# Antibody mutations against a YCII-related domain protein

The target is a YCII-related domain-containing protein from Streptosporangiaceae, and the binder is an antibody Fv.

Target sequence: MKYALLLFDPEGYWDAVSEQEMAAALAEHQAFARYLDERGVTHTGQALHPEREARTLRPTADGPAATGGPFTPRRAEFGGFYVVDCADLDEAEEVARNCPIGAGIEIRPVWEAP

Starting design: VH: QVQLQESGPGLVKPSETLSLTCTVSGFFNPFNDDHWVRQAPGKGLEWLGVIYGSGSTAYNTPFTSRLTISVDTSKNQFSLKLSSVTAADTAVYYCARSFLRGFVHWGQGTLVTVSS VL: EIVLTQSPDFQSVTPKEKVTITCRASQSVKGSLHWYQQKPDQSPKLLIKHTSRLASGIPSRFSGSGSGTDFTLTINSLEAEDAATYYCQQSDDPRWTFGQGTKLEIK

The two are predicted to dock like this:
């Protein structure tokens, strides 16, 4: 069964991050990817640009309207995700404890539609 | 330490192709993109184009028919080719690397003169 | 194309003075405006990113402000080494553009 690991960046991260800090964060995530491979966990994932680069569509009486920025601005902004194939939520949580945590990780089952 | 170095011929004849290579040393991260920028003598900076980590490119509108930017990841190099050059293409050519859309690293620049 | 217009084109200044350079965009670039310093025969150097964030290693006498279409670079007590040409650059539109430059020289 697939589980989404939704990753959140600490407040102020994108205002202060250096190239070196970003490279170190990449290395930590590469290590997590190797852990998943060694454990035999099928996975995918992507890092996202800062939320200030987002565009959000919202419904209006005149159809969808676009605004700049994220759907819900947060102190800890959504920064990326993994999808992991685990036996259950308990395994997904165990696996997620090996991921660089940032401001936090939300674990959510993925809809397994036929 | 990230370093960029331009290389290529300093003299190109009119109607020929200007060809430059930028060698990059140091680390890479997913928010870096690689660019060419030029500056005609006594003039301001002009953005030419970018190559993204995906290999996709985007070019400044006046150059879309003449400019090609490419990458050789095995050599940590990216290149510029500008076809059908004229004296107006005489400039110092910079390679540059952006991080989060600001140009944080620049090569030293190389003067290319277009002359008969 | 987003045109960036700097003012002034040229300014002769005295050390210790406060210097203000403006950049006006032909349409909103939101906060995606950056400032560079270029000394004679040198590559440009990033000073300010995203309107007001000081780049690494840049002295605190430099600051940036503005939003939308109107942006300002400020040097709060000019030093002799600040004699250079200054450029703004926008990254909101995929066709990145620079302002025409502002040259500062020391009296």
């Amino acid at each position: 069964m697939k589980y989404a690991l939704l990753l959140f960046d600490p407040e102020g991260y994108w205002d202060a991050v250096s190239e070196q800090e970003m490279a170190a964060a990449l290395a930590e995530h590469q290590a997590f990817a190797r852990y998943l491979d060694e454990r035999g966990v099928t996975h995918t994932g992507q890092a996202l640009h800062p939320e200030r680069e987002a565009r959000t569509l919202r419904p209006t009486a005149d159809g969808p309207a676009a605004t700049g920025g994220p759907f819900t601005p947060r102190r800890a902004e959504f920064g990326g995700f993994y999808v992991v194939d685990c036996a259950d939520l308990d395994e997904a949580e165990e696996v997620a404890r090996n991921c660089p945590i940032g401001a936090g990780i939300e674990i959510r089952p993925v809809w397994e539609a036929p | 330490q990230v370093q960029l170095q331009e290389s290529g011929p300093g003299l190109v004849k009119p109607s020929e192709t200007l060809s430059l290579t930028c060698t990059v040393s140091g680390f890479f991260n997913p928010f870096n993109d690689d660019h060419w920028v030029r500056q005609a003598p006594g003039k301001g900076l002009e953005w030419l184009g970018v190559i993204y980590g995906s290999g996709s490119t985007a070019y400044n509108t006046p150059f879309t028919s003449r400019l090609t930017i490419s990458v050789d990841t095995s050599k940590n190099q990216f290149s510029l080719k500008l076809s059908s050059v004229t004296a107006a293409d005489t400039a110092v050519y910079y390679c540059a690397r952006s991080f989060l859309r600001g140009f944080v690293h620049w090569g030293q620049g190389t003067l290319v003169t277009v002359s008969s | 194309e987003i045109v960036l217009t700097q003012s002034p084109d040229f300014q002769s200044v005295t050390p210790k003075e406060k210097v203000t350079i403006t950049c006006r965009a032909s349409q909103s670039v939101k906060g995606s405006l950056h400032w560079y310093q270029q000394k004679p025969d040198q590559s440009p150097k990033l000073l300010i990113k995203h309107t007001s964030r000081l780049a690494s290693g840049i002295p605190s006498r430099f600051s940036g402000s503005g939003s939308g279409t109107d942006f300002t670079l400020t040097i709060n007590s000019l030093e002799a080494e600040d004699a250079a040409t200054y450029y703004c650059q926008q990254s909101d539109d995929p066709r990145w553009t620079f302002g025409q430059g502002t040259k500062l020289e020391i009296k």

The target's site includes helical residues W14, D15, E19, Q20, M22, A23, L26, R52 and E53, loop residues V17, S18, H49 and P50, and strand residues A47, R55, T67 and G68. Antibody residues are labelled heavy or light and numbered sequentially along each chain. All structures and effects on binding are computed estimates, untested by experiment.

## Heavy F27V, heavy R101Y and light K49G

Q: In the starting design, heavy F27 rests against target Q20 and A23, heavy R101 forms a salt bridge with target E53, and light K49 grazes target V17. What follows from heavy F27V, heavy R101Y and light K49G?

A: A predicted loss, so the starting design remains the current lead. The candidate cannot be placed reliably on the target. Removing the charge pair or shrinking the aromatic side chain could be responsible, but the effects are not separated.

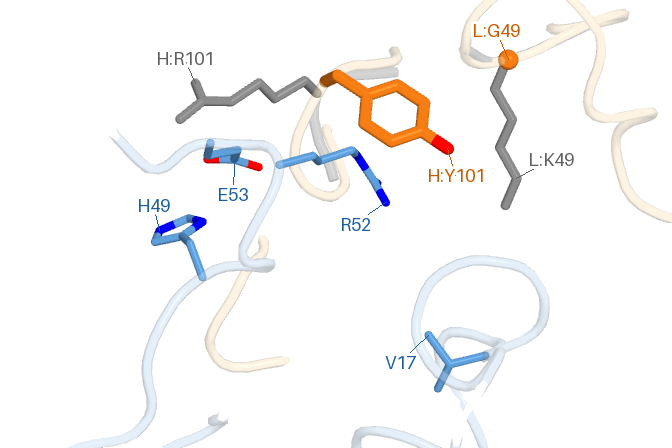
Heavy R101Y and light K49G overlaid on the earlier pose, with old side chains gray, new ones orange, and target V17, H49, R52 and E53 blue. The close-ups each come from a single predicted structure, whose polar contacts are dashed; the text counts only contacts that most of the models share.

## Heavy F31K and heavy H105D

Q: Heavy F31 contacts target W14, M22 and H49, while heavy H105 hydrogen-bonds to target E19. How do heavy F31K and H105D fare?

A: They give a predicted loss and are dropped. The binding geometry is uncertain. Lysine probably suits the largely hydrophobic patch poorly, and aspartate may repel target E19.

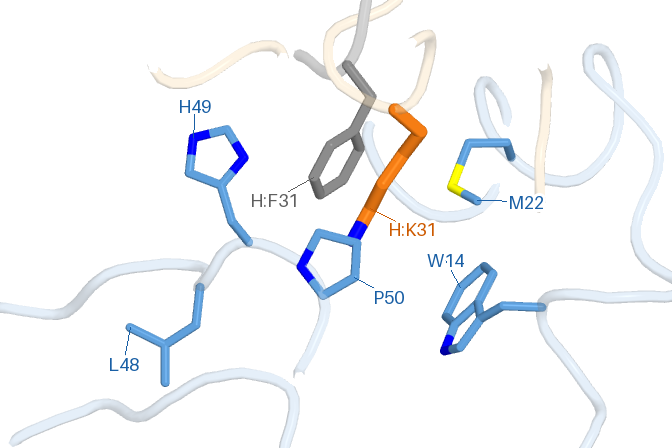
Heavy F31K with target W14, M22, L48, H49 and P50.

## Light H50E

Q: Light H50, in CDR-L2, only brushes target R52. What does light H50E do?

A: Predicted binding is essentially unchanged, and the current lead stays. The glutamate also just brushes target R52, suggesting that an opposite charge adds little when the contact is so marginal.

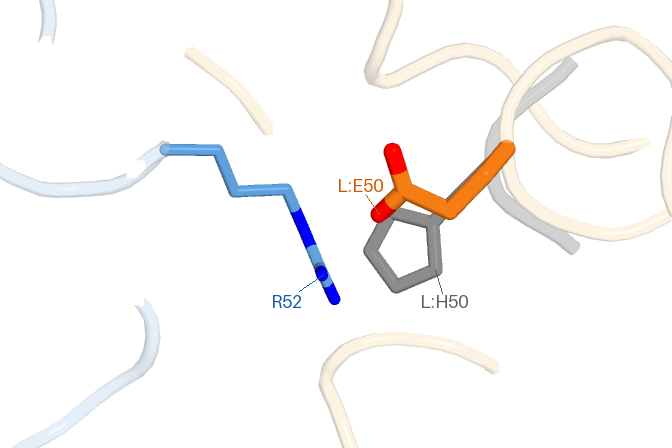
Light H50E beside target R52.

## Heavy H105R

Q: Heavy H105, in CDR-H3, lies against target E19 and hydrogen-bonds to it. What is the effect of heavy H105R?

A: The result is a predicted loss, so histidine stays. No dependable pose emerges. Although arginine complements glutamate in charge, it may be too long for a space that fits a compact ring.

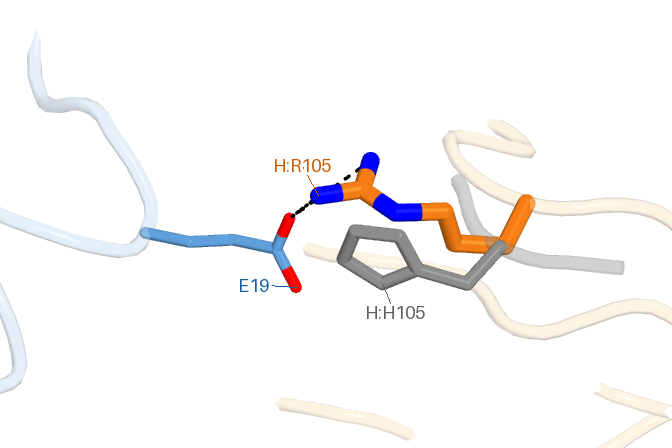
Heavy H105R beside target E19.

## Light K30I

Q: Light K30, in CDR-L1, has no consistent contact with the target. How does light K30I compare?

A: It brings a predicted gain and becomes the current lead. The isoleucine sits against target G68, while light H50 now contacts target D15 and hydrogen-bonds to target R52. A nonpolar side chain can lie close to the backbone at a glycine, which may help seat the neighbouring light-chain loop.

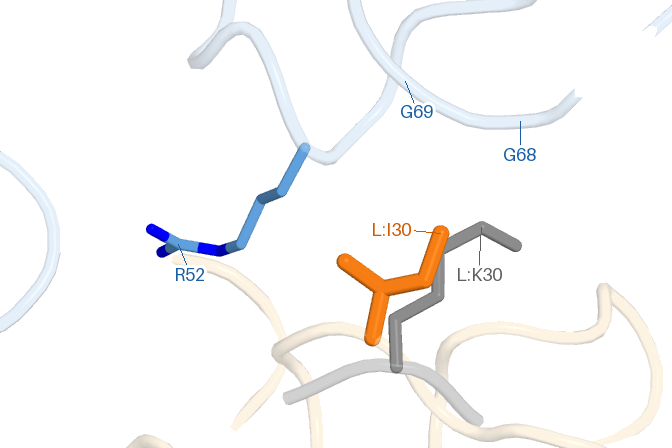
Light K30I with target R52, G68 and G69, the old binder overlaid on the new pose.

## Heavy H105F and light G31M

Q: Heavy H105 hydrogen-bonds to target E19, and light G31 skims target R52. What happens with heavy H105F and light G31M?

A: A large predicted loss rules out the pair, whose placement is unresolved. Phenylalanine cannot supply histidine's hydrogen bond, and methionine may crowd target R52. Either could contribute.

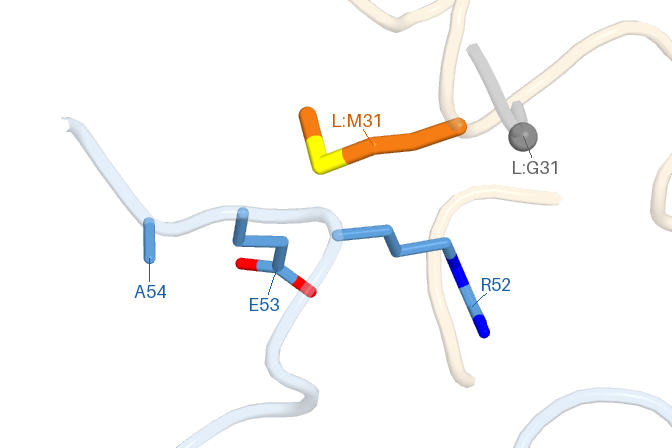
Light G31M overlaid on the earlier pose, with target R52, E53 and A54.

## Heavy F99W

Q: Heavy F99, in CDR-H3, nestles against target V17, S18, E19 and M22. What comes of heavy F99W?

A: This candidate shows a large predicted loss and is set aside. Its contacts cannot be assigned with confidence. Tryptophan is still aromatic, but its double ring probably overfills the space.

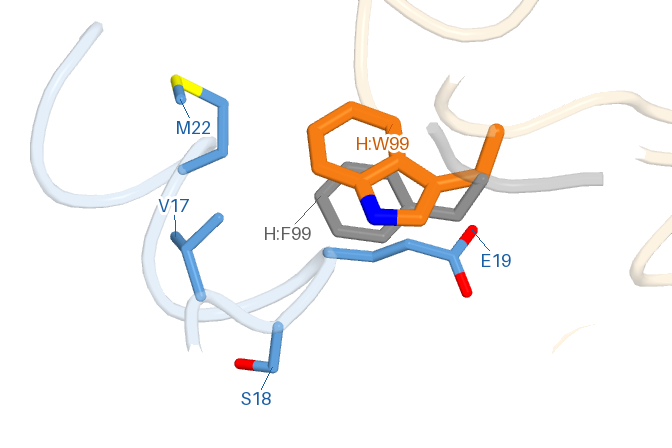
Heavy F99W with target V17, S18, E19 and M22.

## Heavy P30F, light G31S and light R53K

Q: Heavy P30 touches target L26, light G31 skims target R52, and light R53 leans on target D15. How do heavy P30F, light G31S and light R53K fare together?

A: A predicted gain makes this the current lead. Heavy F30 keeps the contact with target L26, light S31 hydrogen-bonds to the backbone of target R52, and light K53 forms a salt bridge with target D15. Heavy F31 trades target W14 and H49 for A23, and light H50 leaves target D15. The new polar bonds and larger hydrophobic surface may all help, but no single mutation can be credited.

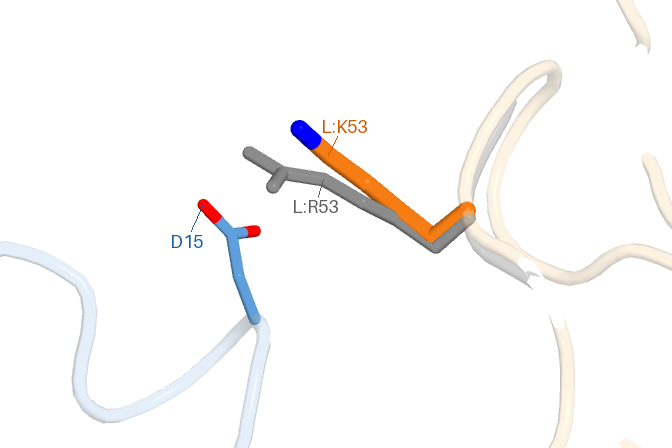
Light R53K with target D15, the old binder overlaid on the new pose.

## Heavy N29I

Q: In the current lead, heavy N29 of CDR-H1 makes no lasting target contact. What does heavy N29I do?

A: It causes a large predicted loss and is not kept. The isoleucine grazes target E19, heavy F31 loses target A23, and heavy F99 loses target V17. Asparagine may support a loop shape that positions these aromatic residues.

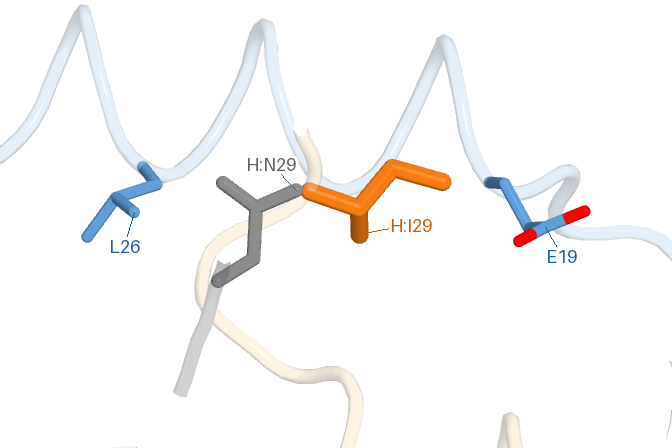
Heavy N29I with target E19 and L26.

## Light H50E in the current lead

Q: Light H50 now rests against target R52 and hydrogen-bonds to it. What does light H50E do in this setting?

A: Here there is a large predicted loss, so histidine remains. The glutamate forms a salt bridge with target R52, but positively charged light K53 ends up near that same arginine, and heavy F31 loses target A23. Repulsion may offset the new bridge. The histidine also has more to lose than when this mutation was neutral.

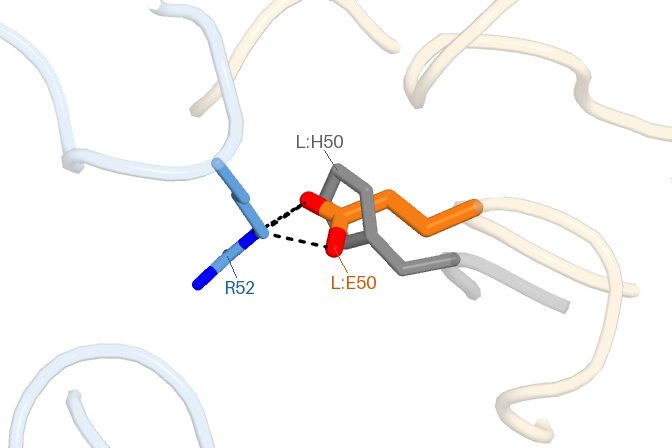
Light H50E beside target R52.

## Heavy F30W and light I30Y

Q: Heavy F30 contacts target L26, and light I30 contacts target G68. What follows from heavy F30W and light I30Y?

A: The pair yields a predicted gain and becomes the current lead. Heavy W30 stays on target L26, while light Y30 spans target R55 and G68. Heavy F31 reaches target L26 and heavy R101 adds a hydrogen bond to target H49, although light S31 releases target R52. Broader rings plausibly cover the site better, but their separate contributions are unknown.

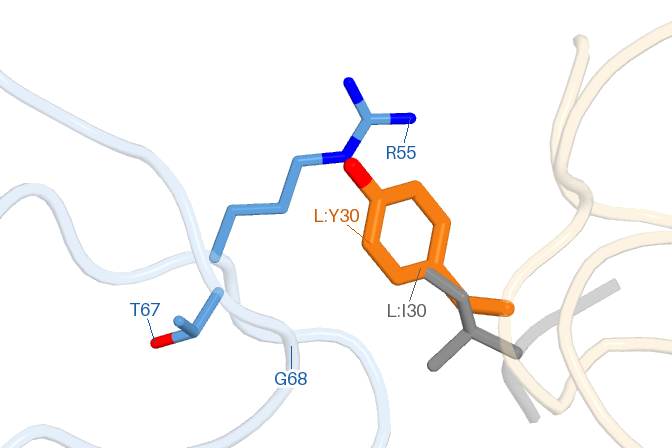
Light I30Y with target R55, T67 and G68.

## Heavy W30I and heavy F31L

Q: Heavy W30 touches target L26, and heavy F31 lies across target E19, M22, A23 and L26. How do heavy W30I and F31L compare?

A: They produce a predicted loss, and both rings stay. Heavy I30 still meets target L26, but heavy L31 reaches only target M22 and L26. Hydrophobicity alone seems insufficient, since the smaller pair covers less of the helix.

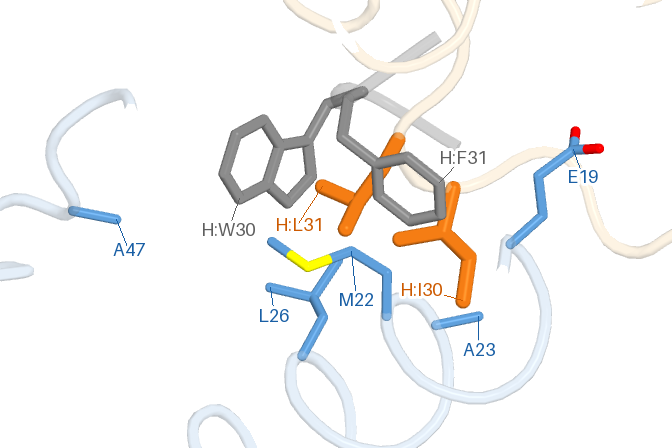
Heavy F31L and W30I with target E19, M22, A23, L26 and A47.

## Heavy N29L, heavy A58Y and heavy R101K

Q: Heavy N29 grazes target A23, and heavy A58 has no stable target contact. Heavy R101 hydrogen-bonds to target H49 and pairs with target E53. What happens with heavy N29L, A58Y and R101K?

A: A large predicted loss leaves the current lead in place. Heavy L29 still grazes target A23, and heavy Y58 finds no steady partner. Heavy K101 keeps the salt bridge but loses target H49, perhaps because lysine lacks arginine's broad hydrogen-bonding head. Replacing heavy N29 may also matter, as it did alone.

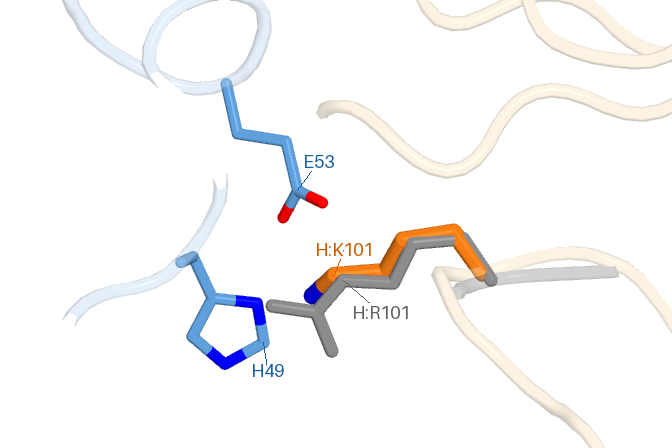
Heavy R101K with target H49 and E53.

## Heavy W30I, heavy F31R and heavy F99R

Q: Heavy W30, F31 and F99 together cover target V17, S18, E19, M22, A23 and L26. What is the effect of heavy W30I, F31R and F99R?

A: The candidate is discarded with a large predicted loss. It has no well-defined pose. Despite the nearby target E19, arginines probably match this largely nonpolar surface poorly.

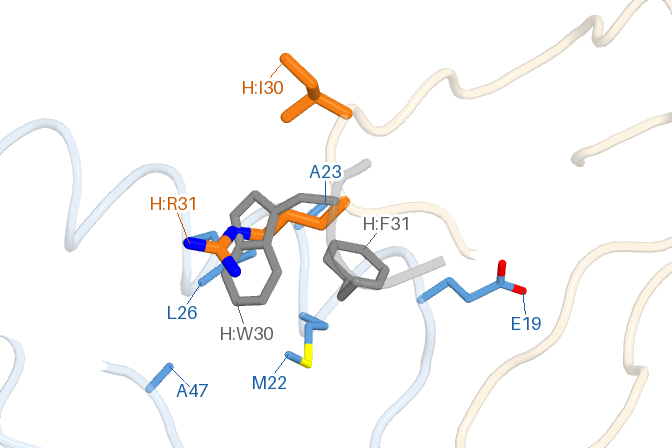
Heavy F31R and W30I overlaid on the earlier pose, with target E19, M22, A23, L26 and A47.

## Heavy F31Y and heavy F99I

Q: Heavy F31 and F99 both press against target E19 and M22. How do heavy F31Y and F99I fare?

A: The predicted loss is large, and neither is kept. The modelled arrangement is unreliable. Tyrosine's hydroxyl may be hard to accommodate, or losing the ring at heavy 99 may account for the result.

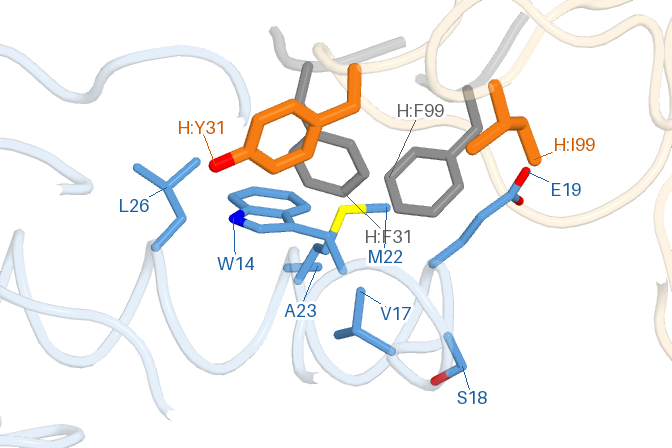
Heavy F31Y and F99I with target W14, V17, S18, E19, M22, A23 and L26.

## Heavy F99I

Q: Heavy F99 contacts target V17, S18, E19 and M22. What does heavy F99I do alone?

A: It too gives a large predicted loss and is dropped. No trustworthy placement is found. This mutation could explain the preceding result without heavy F31Y. Since tryptophan also fares badly, the position appears to need phenylalanine's size and flat shape.

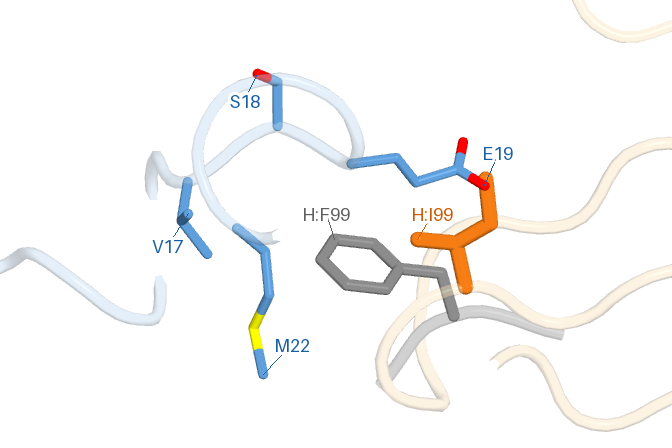
Heavy F99I overlaid on the earlier pose, with target V17, S18, E19 and M22.

## Heavy W30I and heavy F103I

Q: Heavy W30 rests on target L26, while heavy F103 in CDR-H3 has no persistent target contact. What comes of heavy W30I and F103I?

A: A large predicted loss, so the current lead stands. Heavy I30 retains target L26, and heavy I103 remains unengaged. Heavy F27 picks up target A23, but heavy F31 loses target E19, A23 and L26. One or both replaced rings may brace the loops that position heavy F31.

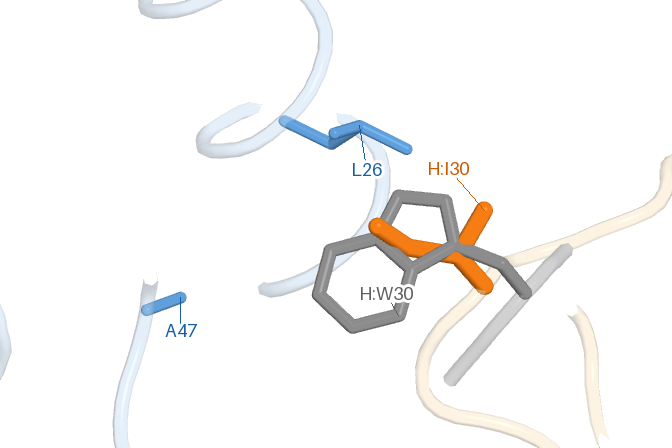
Heavy W30I with target L26 and A47.

## The resulting design

The best design carries heavy P30W with light K30Y, G31S and R53K. It shows a large predicted gain over the start, and its interface is modelled with confidence.

Final sequence: VH: QVQLQESGPGLVKPSETLSLTCTVSGFFNWFNDDHWVRQAPGKGLEWLGVIYGSGSTAYNTPFTSRLTISVDTSKNQFSLKLSSVTAADTAVYYCARSFLRGFVHWGQGTLVTVSS VL: EIVLTQSPDFQSVTPKEKVTITCRASQSVYSSLHWYQQKPDQSPKLLIKHTSKLASGIPSRFSGSGSGTDFTLTINSLEAEDAATYYCQQSDDPRWTFGQGTKLEIK

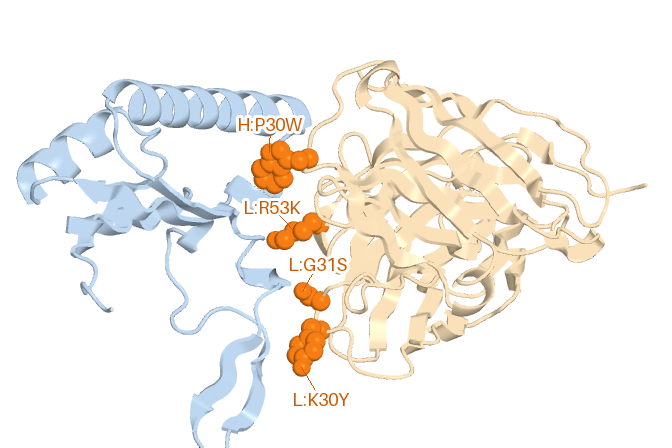
The final complex, with the target pale blue, the binder pale orange and side chains that differ from the start as orange spheres.

## What this target wants

The predictions favor aromatic coverage of the target surface from V17 to L26. Phenylalanine at heavy 99 has the clearest support, with heavy W30 and F31 supported by combined mutations and heavy L100 covering target W14. Target E19 takes hydrogen bonds from compact polar residues, heavy N32 and H105, while heavy R101 engages both target H49 and E53.

On the light chain, the models favor a nonpolar or aromatic residue at position 30 over target G68, and histidine at 50 beside target R52. Light K53 and D92 form salt bridges with target D15 and R55, respectively.

The predictions argue against resizing heavy F99, putting charges into the aromatic cluster, or making heavy N29 hydrophobic even though it hardly meets the target. They also discourage exchanging a hydrogen-bonded histidine for a residue whose only advantage is complementary charge.